# Shaping a nanobody against the putative monooxygenase YcnE

Target, YcnE: MIKIVAKNTVKEGKKEELLLLIKELVDKSRAEEGNISYDLCEDINDSNVLTFIEEWKDQDAIDKHNATEHFTRLVPKIGALTIAEGSEIRLYTKVL

Starting nanobody (VHH): QVQLVESGGGLVQAGDSLTLSCAASGRTFSILIMGWFRQHPGKEREFVASISRISDVTYYADSVKGRFTISRDDVKNMVYLQMNSLKPEDTAVYYCAAGRYYNFRLVASPNNYWGQGTQVTVSS

Predicted structure:
């Protein structure tokens, strides 16, 4: 199991548009065989900080996810609505 | 595993052009985005430019917009940085970087693949 925590910040005035794209990404990602969970979370202290918290079966599942039609179509559009400042991605394996 | 090797650095005069190249080898199918960072003496690496593997979307730092152009050759697994109208302020070590995991933008991260760097020196 691999957990992904991907922190992003939305561009000023673009949150509604961003959430529409992310809703489709989330719904389709959750339907993938290797997906355990796929959530978008809002920072309690900053509503413009939106973090993906994902769990995948293994690296093969992540590689397949990155090649899907919904990923390759939606991710560039979502990226255009975010800012680079504060962006972060971390990957984890479960110990307990 | 992915290896990145930069080339094309050197000494040039202000106003000159220079092309940097980055050759990617190994398991390049996991790369989602590639780009360039630069490090001025005593400073942290700063973002220069990036290009998406899954689209032709590019990003540039404000300090280089209109002067630098990033491009990609997927057949050769190469990324290029065309640097025009060079200024002494562009003097730095330029690093090729590749994002290996889910990443909307290329950020400085220990999870990236990094090249060893190539020196660009712009004299006045």
């Amino acid at each position: 199991m691999i957990k992904i925590v991907a922190k992003n910040t939305v561009k000023e005035g673009k949150k509604e548009e961003l959430l529409l794209l992310i809703k489709e990404l989330v719904d389709k990602s959750r339907a993938e065989e290797g997906n355990i969970s796929y959530d978008l979370c809002e920072d309690i202290n900053d509503s413009n900080v939106l973090t993906f918290i994902e769990e995948w079966k293994d690296q093969d599942a992540i590689d397949k996810h990155n090649a899907t039609e919904h990923f390759t179509r939606l991710v560039p559009k979502i990226g255009a609505l975010t800012i680079a400042e504060g962006s972060e991605i971390r990957l984890y394996t479960k110990v307990l | 595993q992915v290896q990145l090797v930069e080339s094309g650095g050197g000494l040039v005069q202000a106003g000159d052009s220079l092309t940097l190249s980055c050759a990617a080898s190994g398991r390049t199918f996991s790369i989602l985005i590639m780009g360039w960072f630069r490090q001025h003496p005593g400073k942290e690496r700063e973002f220069v430019a990036s290009i998406s593997r899954i689209s032709d979307v590019t990003y540039y730092a404000d300090s280089v917009k209109g002067r630098f152009t990033i491009s990609r050759d997927d057949v050769k697994n190469m990324v290029y940085l065309q640097m025009n109208s060079l200024k002494p302020e562009d003097t730095a070590v330029y690093y090729c970087a590749a994002g290996r995991y889910y990443n909307f933008r290329l950020v400085a991260s220990p999870n990236n693949y990094w090249g060893q760097g190539t020196q660009v020196t712009v004299s006045s």

The site on YcnE spans a helical face (including Gln59, Asp63, Asn66, Phe71, Val75 and Pro76), a loop (Thr82 to Ala84) and strands (including Asn8, Phe52, Ile89 and Leu91). Residues are numbered sequentially along each chain, without an antibody numbering scheme. All structures and binding effects here are computational predictions, and none is measured.

Each candidate is built from, and compared with, the best design so far, called the parent.

## 1. Phe104Ser and Arg105Gly

In the binder's CDR3, Phe104 packs against target Asn8, Phe52, Val75, Ile78 and Gly79. Arg105 hydrogen-bonds to the backbone of target Thr82 and rests on Ile83 and Ala84, near the like-charged Lys11.

Predicted binding is much weaker, with no reliable pose, so the parent stays. Losing both large side chains probably costs more packing than any relief of charge repulsion repays.

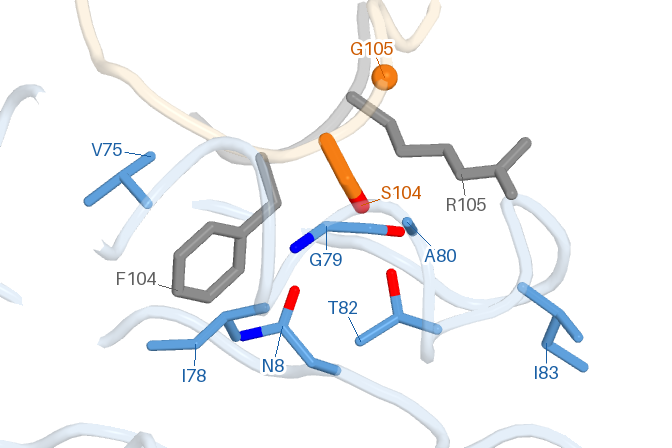
Phe104Ser and Arg105Gly overlaid on the parent's pose near target Val75, Ile78 and Thr82, with old side chains gray, new ones orange and target residues blue. Each close-up shows one of several predicted models, with close polar atoms joined by dashes; some don't hold up in repeat predictions, and the text doesn't count them.

## 2. Tyr101Leu and Arg105Ser

Binder Tyr101, also in CDR3, lies against target Leu91, while Arg105 follows the target's Thr82 to Ala84 loop.

The candidate is dropped, as predicted binding falls sharply. Its placement is uncertain. Leucine keeps hydrophobic character and serine removes a charge, but both may be too short to cover the same surfaces.

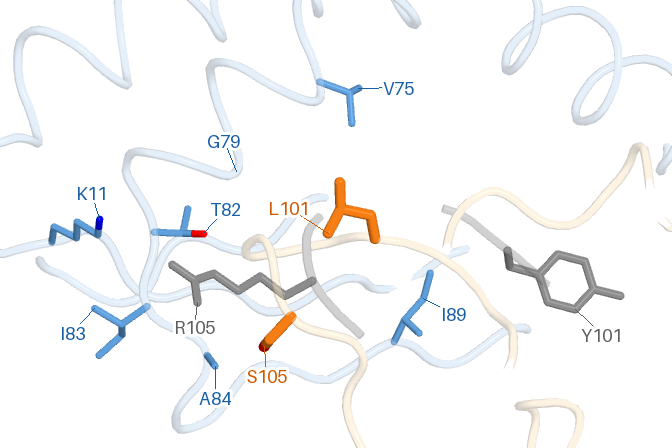
Tyr101Leu and Arg105Ser overlaid on the parent's pose, with target Lys11, Thr82, Ile83 and Ile89.

## 3. Ile54Phe and Phe104Ser

Binder Ile54, in CDR2, nestles against target Phe71, Thr72, Val75 and Pro76. Phe104 meets the neighboring patch around target Ile78.

Much weaker predicted binding leaves the parent in place. No convincing complex emerges. Phe104Ser has now featured in two steep losses, suggesting that the ring matters, though a bulkier residue at 54 could also contribute.

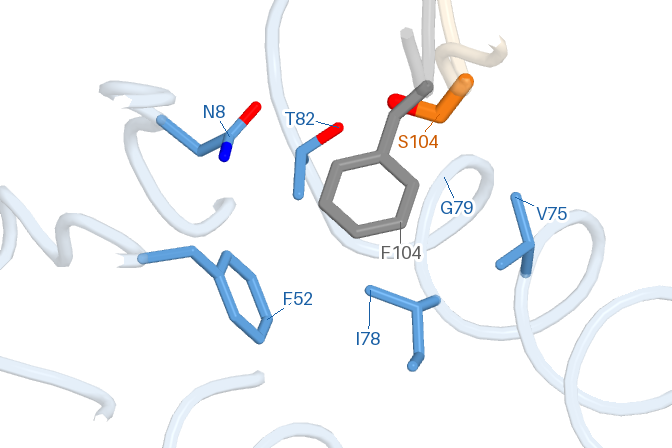
Phe104Ser overlaid on the parent's pose among target Asn8, Phe52, Val75 and Ile78.

## 4. Ser55Tyr and Asn111Trp

In CDR2, binder Ser55 touches target Pro76. In CDR3, Asn111 hydrogen-bonds to the backbone of target Ile89.

Binding is predicted to weaken, and neither substitution is kept. The pose is unreliable. Large rings can bury more surface, but these may lack room, and tryptophan is unlikely to reproduce the asparagine's hydrogen bond.

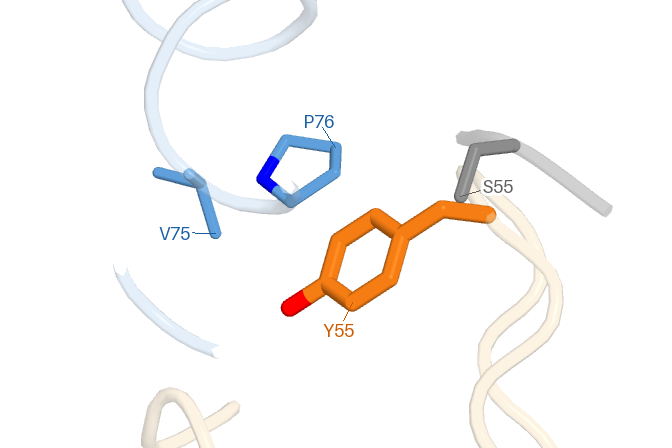
Ser55Tyr beside target Val75 and Pro76.

## 5. Tyr59Gly and Tyr101Leu

The binder's CDR2 residue Tyr59 only grazes target Gly79 and Ala80, while Tyr101 leans on target Leu91.

This pair gives weaker predicted binding and is set aside. Without a dependable pose, the cause is unclear. Tyr101Leu, shared with candidate 2, is one suspect, and glycine at 59 might also loosen the nanobody's own structure.

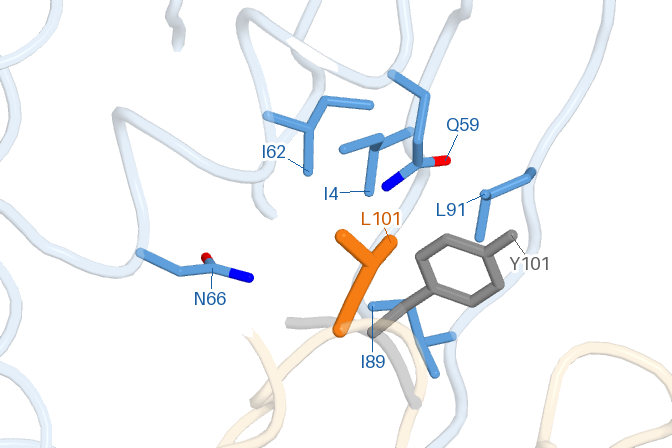
Tyr101Leu with target Gln59, Ile62, Ile89 and Leu91.

## 6. Tyr102Leu and Pro110Tyr

Both positions are in the binder's CDR3: Tyr102 sits against target Phe71 and Val75, and Pro110 brushes target Arg90.

Predicted binding drops steeply, so the parent stands. The model cannot place this candidate with confidence. Leucine gives up a broad aromatic face, and removing proline frees the backbone, so either could unsettle the loop.

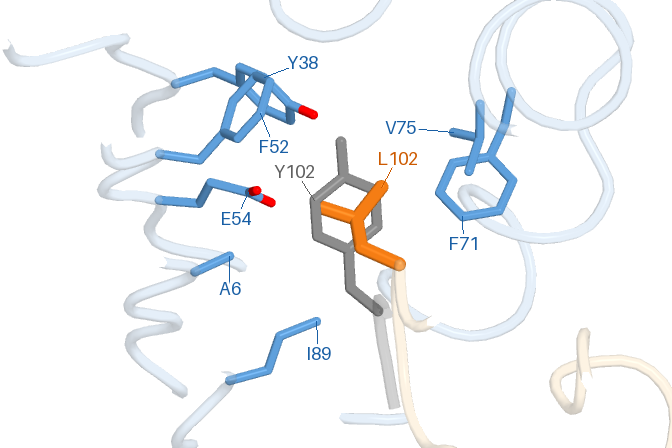
Tyr102Leu near target Phe52, Phe71, Val75 and Ile89.

## 7. Leu32Phe and Ile54Arg

Binder Leu32, in CDR1, contacts target Asn66 and Phe71. Ile54 covers the target helix from Phe71 to Pro76.

The parent is retained because predicted binding is weaker. No trustworthy pose is available, but arginine plausibly fits poorly, since it brings a charge to a largely nonpolar patch.

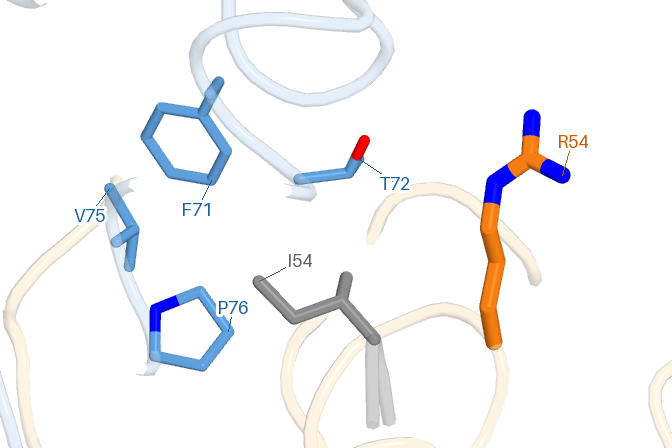
Ile54Arg facing target Phe71, Thr72, Val75 and Pro76.

## 8. Phe29Tyr and Leu32Tyr

In the binder's CDR1, Phe29 rests on target Asp63, and Leu32 on target Asn66 and Phe71.

Predicted binding is essentially unchanged, and the parent stays. Tyr29 only skims target Asp63, Tyr32 keeps target Phe71 but not Asn66, and binder Arg105 slips off target Ile83. Position 32 apparently tolerates a ring, which points to Ile54Arg as the likelier problem in candidate 7.

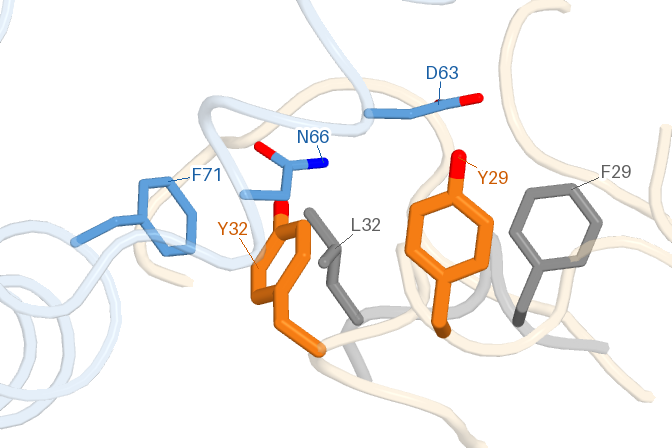
Leu32Tyr and Phe29Tyr beside target Asp63, Asn66 and Phe71.

## 9. Ser55Phe and Val107Ile

Binder Ser55 abuts target Pro76, and Val107, in CDR3, packs against target Ser87.

The prediction is for far weaker binding, and the candidate is discarded. It has no well-defined pose. As with tyrosine earlier, a ring at 55 may crowd the target helix, although the extra carbon at 107 cannot be cleared of blame.

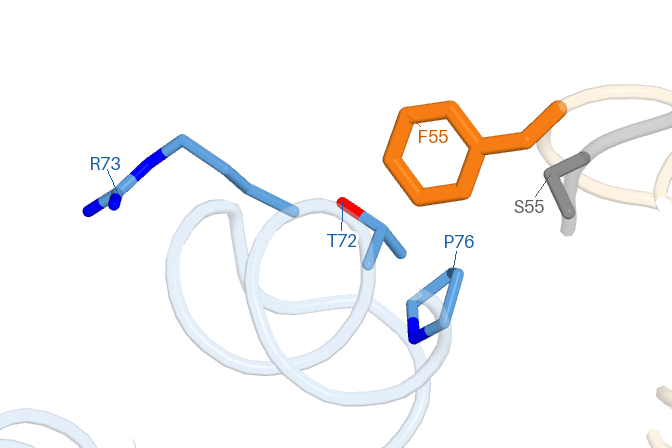
Ser55Phe overlaid on the parent's pose near target Thr72, Arg73 and Pro76.

## 10. Ile31Leu and Gly99Ser

Neither binder Ile31, in CDR1, nor Gly99, in CDR3, has a consistent contact with the target.

Predicted binding is stronger, and this candidate becomes the parent. The new residues also stay off the target, but binder Arg100 now packs against target Gln59, forms a salt bridge with Asp63 and makes a backbone hydrogen bond with Asn66. The effect looks indirect: serine is less flexible than glycine and may help position the adjacent arginine, though Leu31 could contribute too.

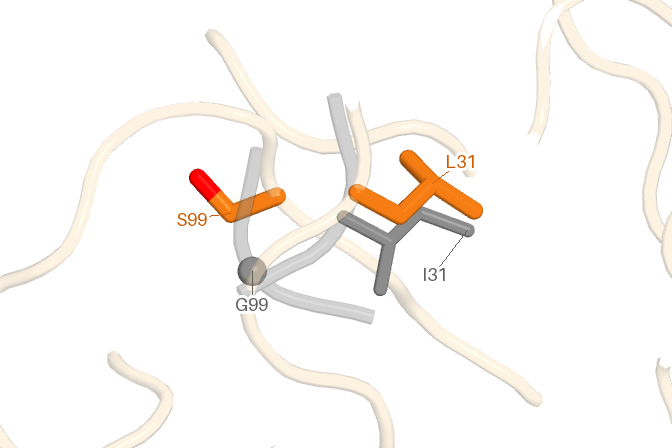
Ile31Leu and Gly99Ser, with no target residue close enough to be drawn.

## 11. Phe104Tyr and Asn111Ile

Binder Phe104 still occupies the pocket lined by target Phe52, Val75 and Ile78. In this parent, Asn111 makes only glancing contact with target Ile89 and Leu91.

A large loss in predicted binding rules the pair out. The pose is again uncertain. Tyrosine adds just a hydroxyl, but burying one in a snug, mostly nonpolar pocket can be costly. Asn111Ile may share responsibility.

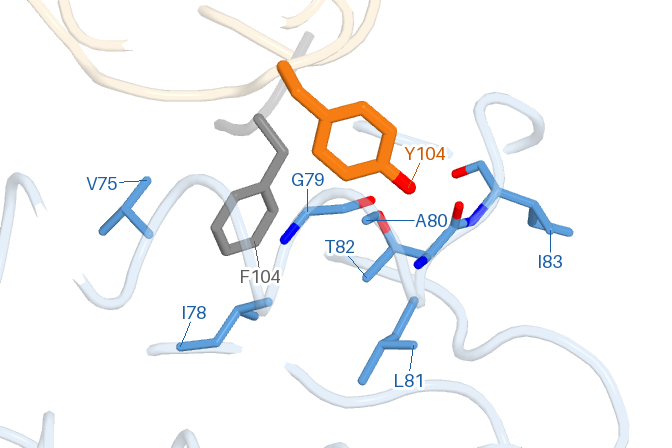
Phe104Tyr overlaid on the parent's pose near target Val75, Ile78, Gly79 and Thr82.

## 12. Ile54Ser and Asn103Pro

Binder Ile54 retains its helical patch. Asn103, in CDR3, packs against target Ala6 and Ile89, and hydrogen-bonds to Asn8, Ser87 and the backbones of Lys7 and Glu88.

Predicted binding weakens, so the parent carries on. Ser54 keeps only target Thr72, and Pro103 just brushes target Ile89. Binder Leu32 loses its contacts, while Val57 reaches target Pro76 and Val107 reaches target Ile89. The new contacts probably cannot replace the lost packing and the polar network, which proline, having no hydrogen-bond donor, cannot sustain.

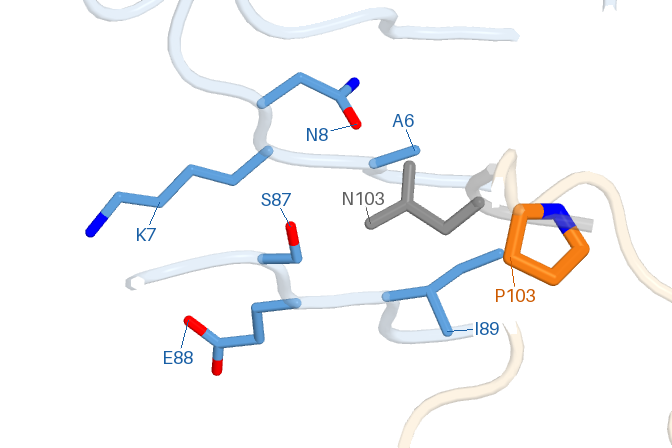
Asn103Pro by target Lys7, Asn8, Ser87, Glu88 and Ile89.

## 13. Phe29Ser and Ser55Gly

In the current parent, binder Phe29 no longer touches the target consistently. Ser55 remains against target Pro76.

With stronger predicted binding, both substitutions pass into a new parent. Ser29 makes no lasting contact, and Gly55 only grazes target Pro76, so the contacts do not explain the gain. Glycine may ease a tight approach, consistent with the losses seen with rings here, but its effect is not separated from that of Ser29.

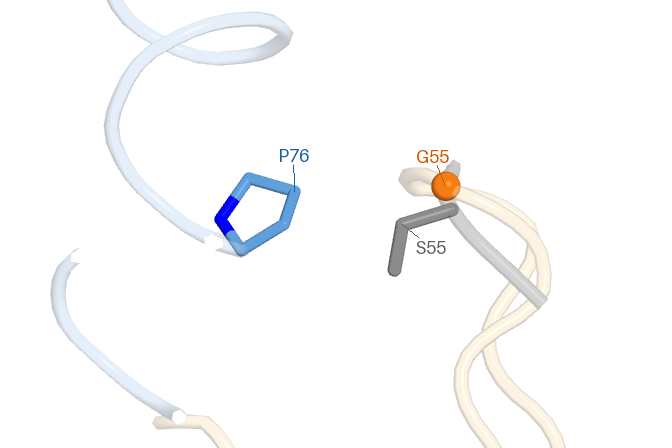
Ser55Gly next to target Pro76.

## 14. Phe104His and Arg105Tyr

Binder Phe104 fills its pocket. Arg105 now hydrogen-bonds to target Thr82 and to the backbones of Gly79 and Thr82, and lies along Ile83 and Ala84.

The candidate is not kept, because predicted binding is weaker. His104 holds target Val75, Ile78 and Gly79 but loses Asn8 and Phe52. Tyr105 packs along the target loop, keeping only the hydrogen bond to the Thr82 backbone, and binder Asn103 loses its bond to target Ser87. Histidine probably fills the pocket less well, and tyrosine lacks arginine's several donors.

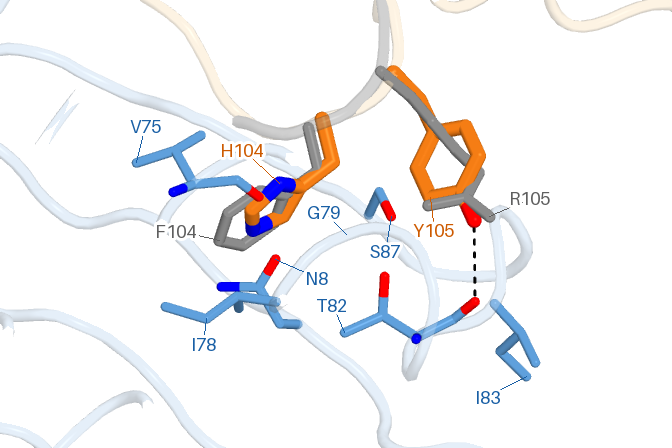
Phe104His and Arg105Tyr with target Asn8, Val75, Ile78, Thr82 and Ile83.

## 15. Ile33Val and Tyr59Met

Binder Ile33, in CDR1, has no regular target contact, and Tyr59 lightly touches target Gly79 and Ala80.

Predicted binding strengthens, making this the new parent. Neither new residue engages the target steadily, yet binder Arg105 gains packing against target Ser87, and Ser109 hydrogen-bonds to the backbone of target Ile89. Repacking within the nanobody may let CDR3 settle closer to that strand.

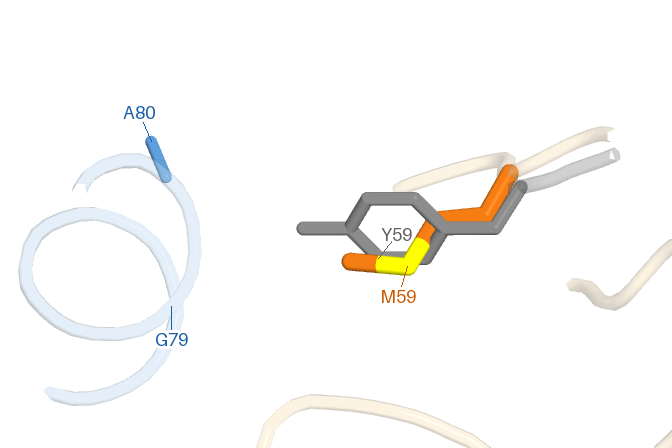
Tyr59Met near target Gly79 and Ala80.

## 16. Arg100Lys and Tyr101Arg

Binder Arg100 engages target Gln59, Asp63 and Asn66. Tyr101 now hydrogen-bonds to target Gln59 and packs against it, Ile62 and Leu91.

Predicted binding is far weaker, and the parent remains. Lys100 holds no steady contact, and Arg101 touches only target Ile89. Binder Phe104 gains target Leu25, but Ile54 loses target Val75, and the recent Arg105 and Ser109 contacts disappear. Positive charge alone seems insufficient at 100, while arginine at 101 probably suits the hydrophobic surface poorly.

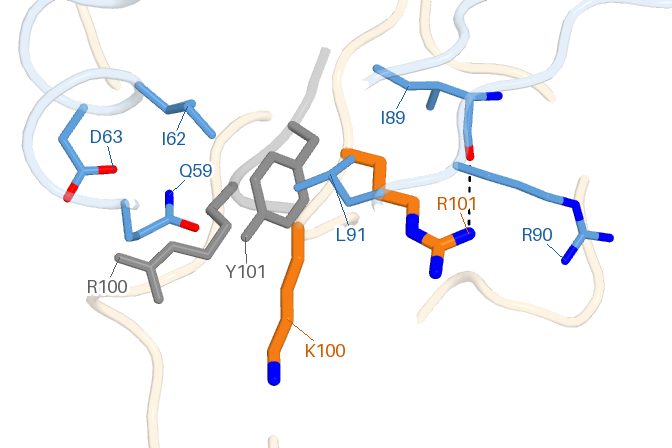
Tyr101Arg and Arg100Lys near target Gln59, Ile62, Asp63 and Leu91.

## 17. Ile54Leu and Tyr101Asn

Binder Ile54 packs against target Phe71, Thr72, Val75 and Pro76, and Tyr101 spans target Gln59, Ile62 and Leu91.

Both substitutions are dropped after a large fall in predicted binding. Leu54 loses steady contact, and Asn101 retains only target Leu91. Binder Phe104 trades target Gly79 for Leu25, while Asn103 and Arg105 let go of target Ser87. Isoleucine's branching may matter as much as its hydrophobicity, and asparagine probably lacks tyrosine's reach.

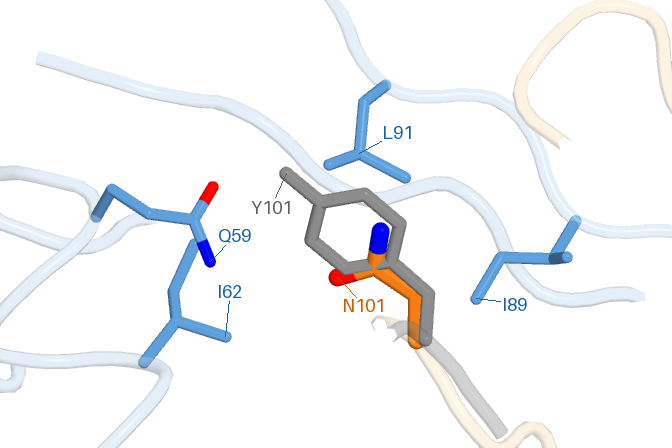
Tyr101Asn among target Gln59, Ile62, Ile89 and Leu91.

## The resulting design

Candidate 15 is the best overall: QVQLVESGGGLVQAGDSLTLSCAASGRTSSLLVMGWFRQHPGKEREFVASISRIGDVTMYADSVKGRFTISRDDVKNMVYLQMNSLKPEDTAVYYCAASRYYNFRLVASPNNYWGQGTQVTVSS

It carries Phe29Ser, Ile31Leu, Ile33Val, Ser55Gly, Tyr59Met and Gly99Ser. Its modelled interface is confident, and its predicted binding is much stronger than that of the starting nanobody.

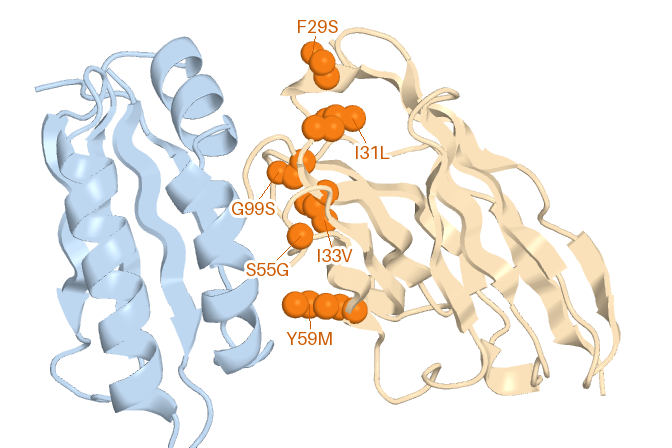
The whole final complex, with the target pale blue, the binder pale orange and side chains that differ from the start as orange spheres.

## What YcnE wants from a binder

The predictions favor an interface carried by CDR3. Binder Phe104 supplies a nonpolar ring for the pocket at target Phe52, Val75 and Ile78. Tyr101 and Tyr102 provide broad aromatic surfaces, and Asn103 a compact amide that bonds to the target strands. Arg100 pairs with target Asp63, while Arg105 offers length and hydrogen-bond donors along the Thr82 loop. Outside CDR3, the target helix favors branched, hydrophobic Ile54 with a small neighbor at 55. Position 32 appears more forgiving.

Because substitutions come in pairs, individual effects remain inferences. Still, the predictions argue against shrinking the CDR3 anchors, adding polarity at 104 or putting rings at 55, and even similar-looking replacements at 54 and 100 accompany losses. They favor keeping these anchors and adjusting residues around them that have little or no target contact.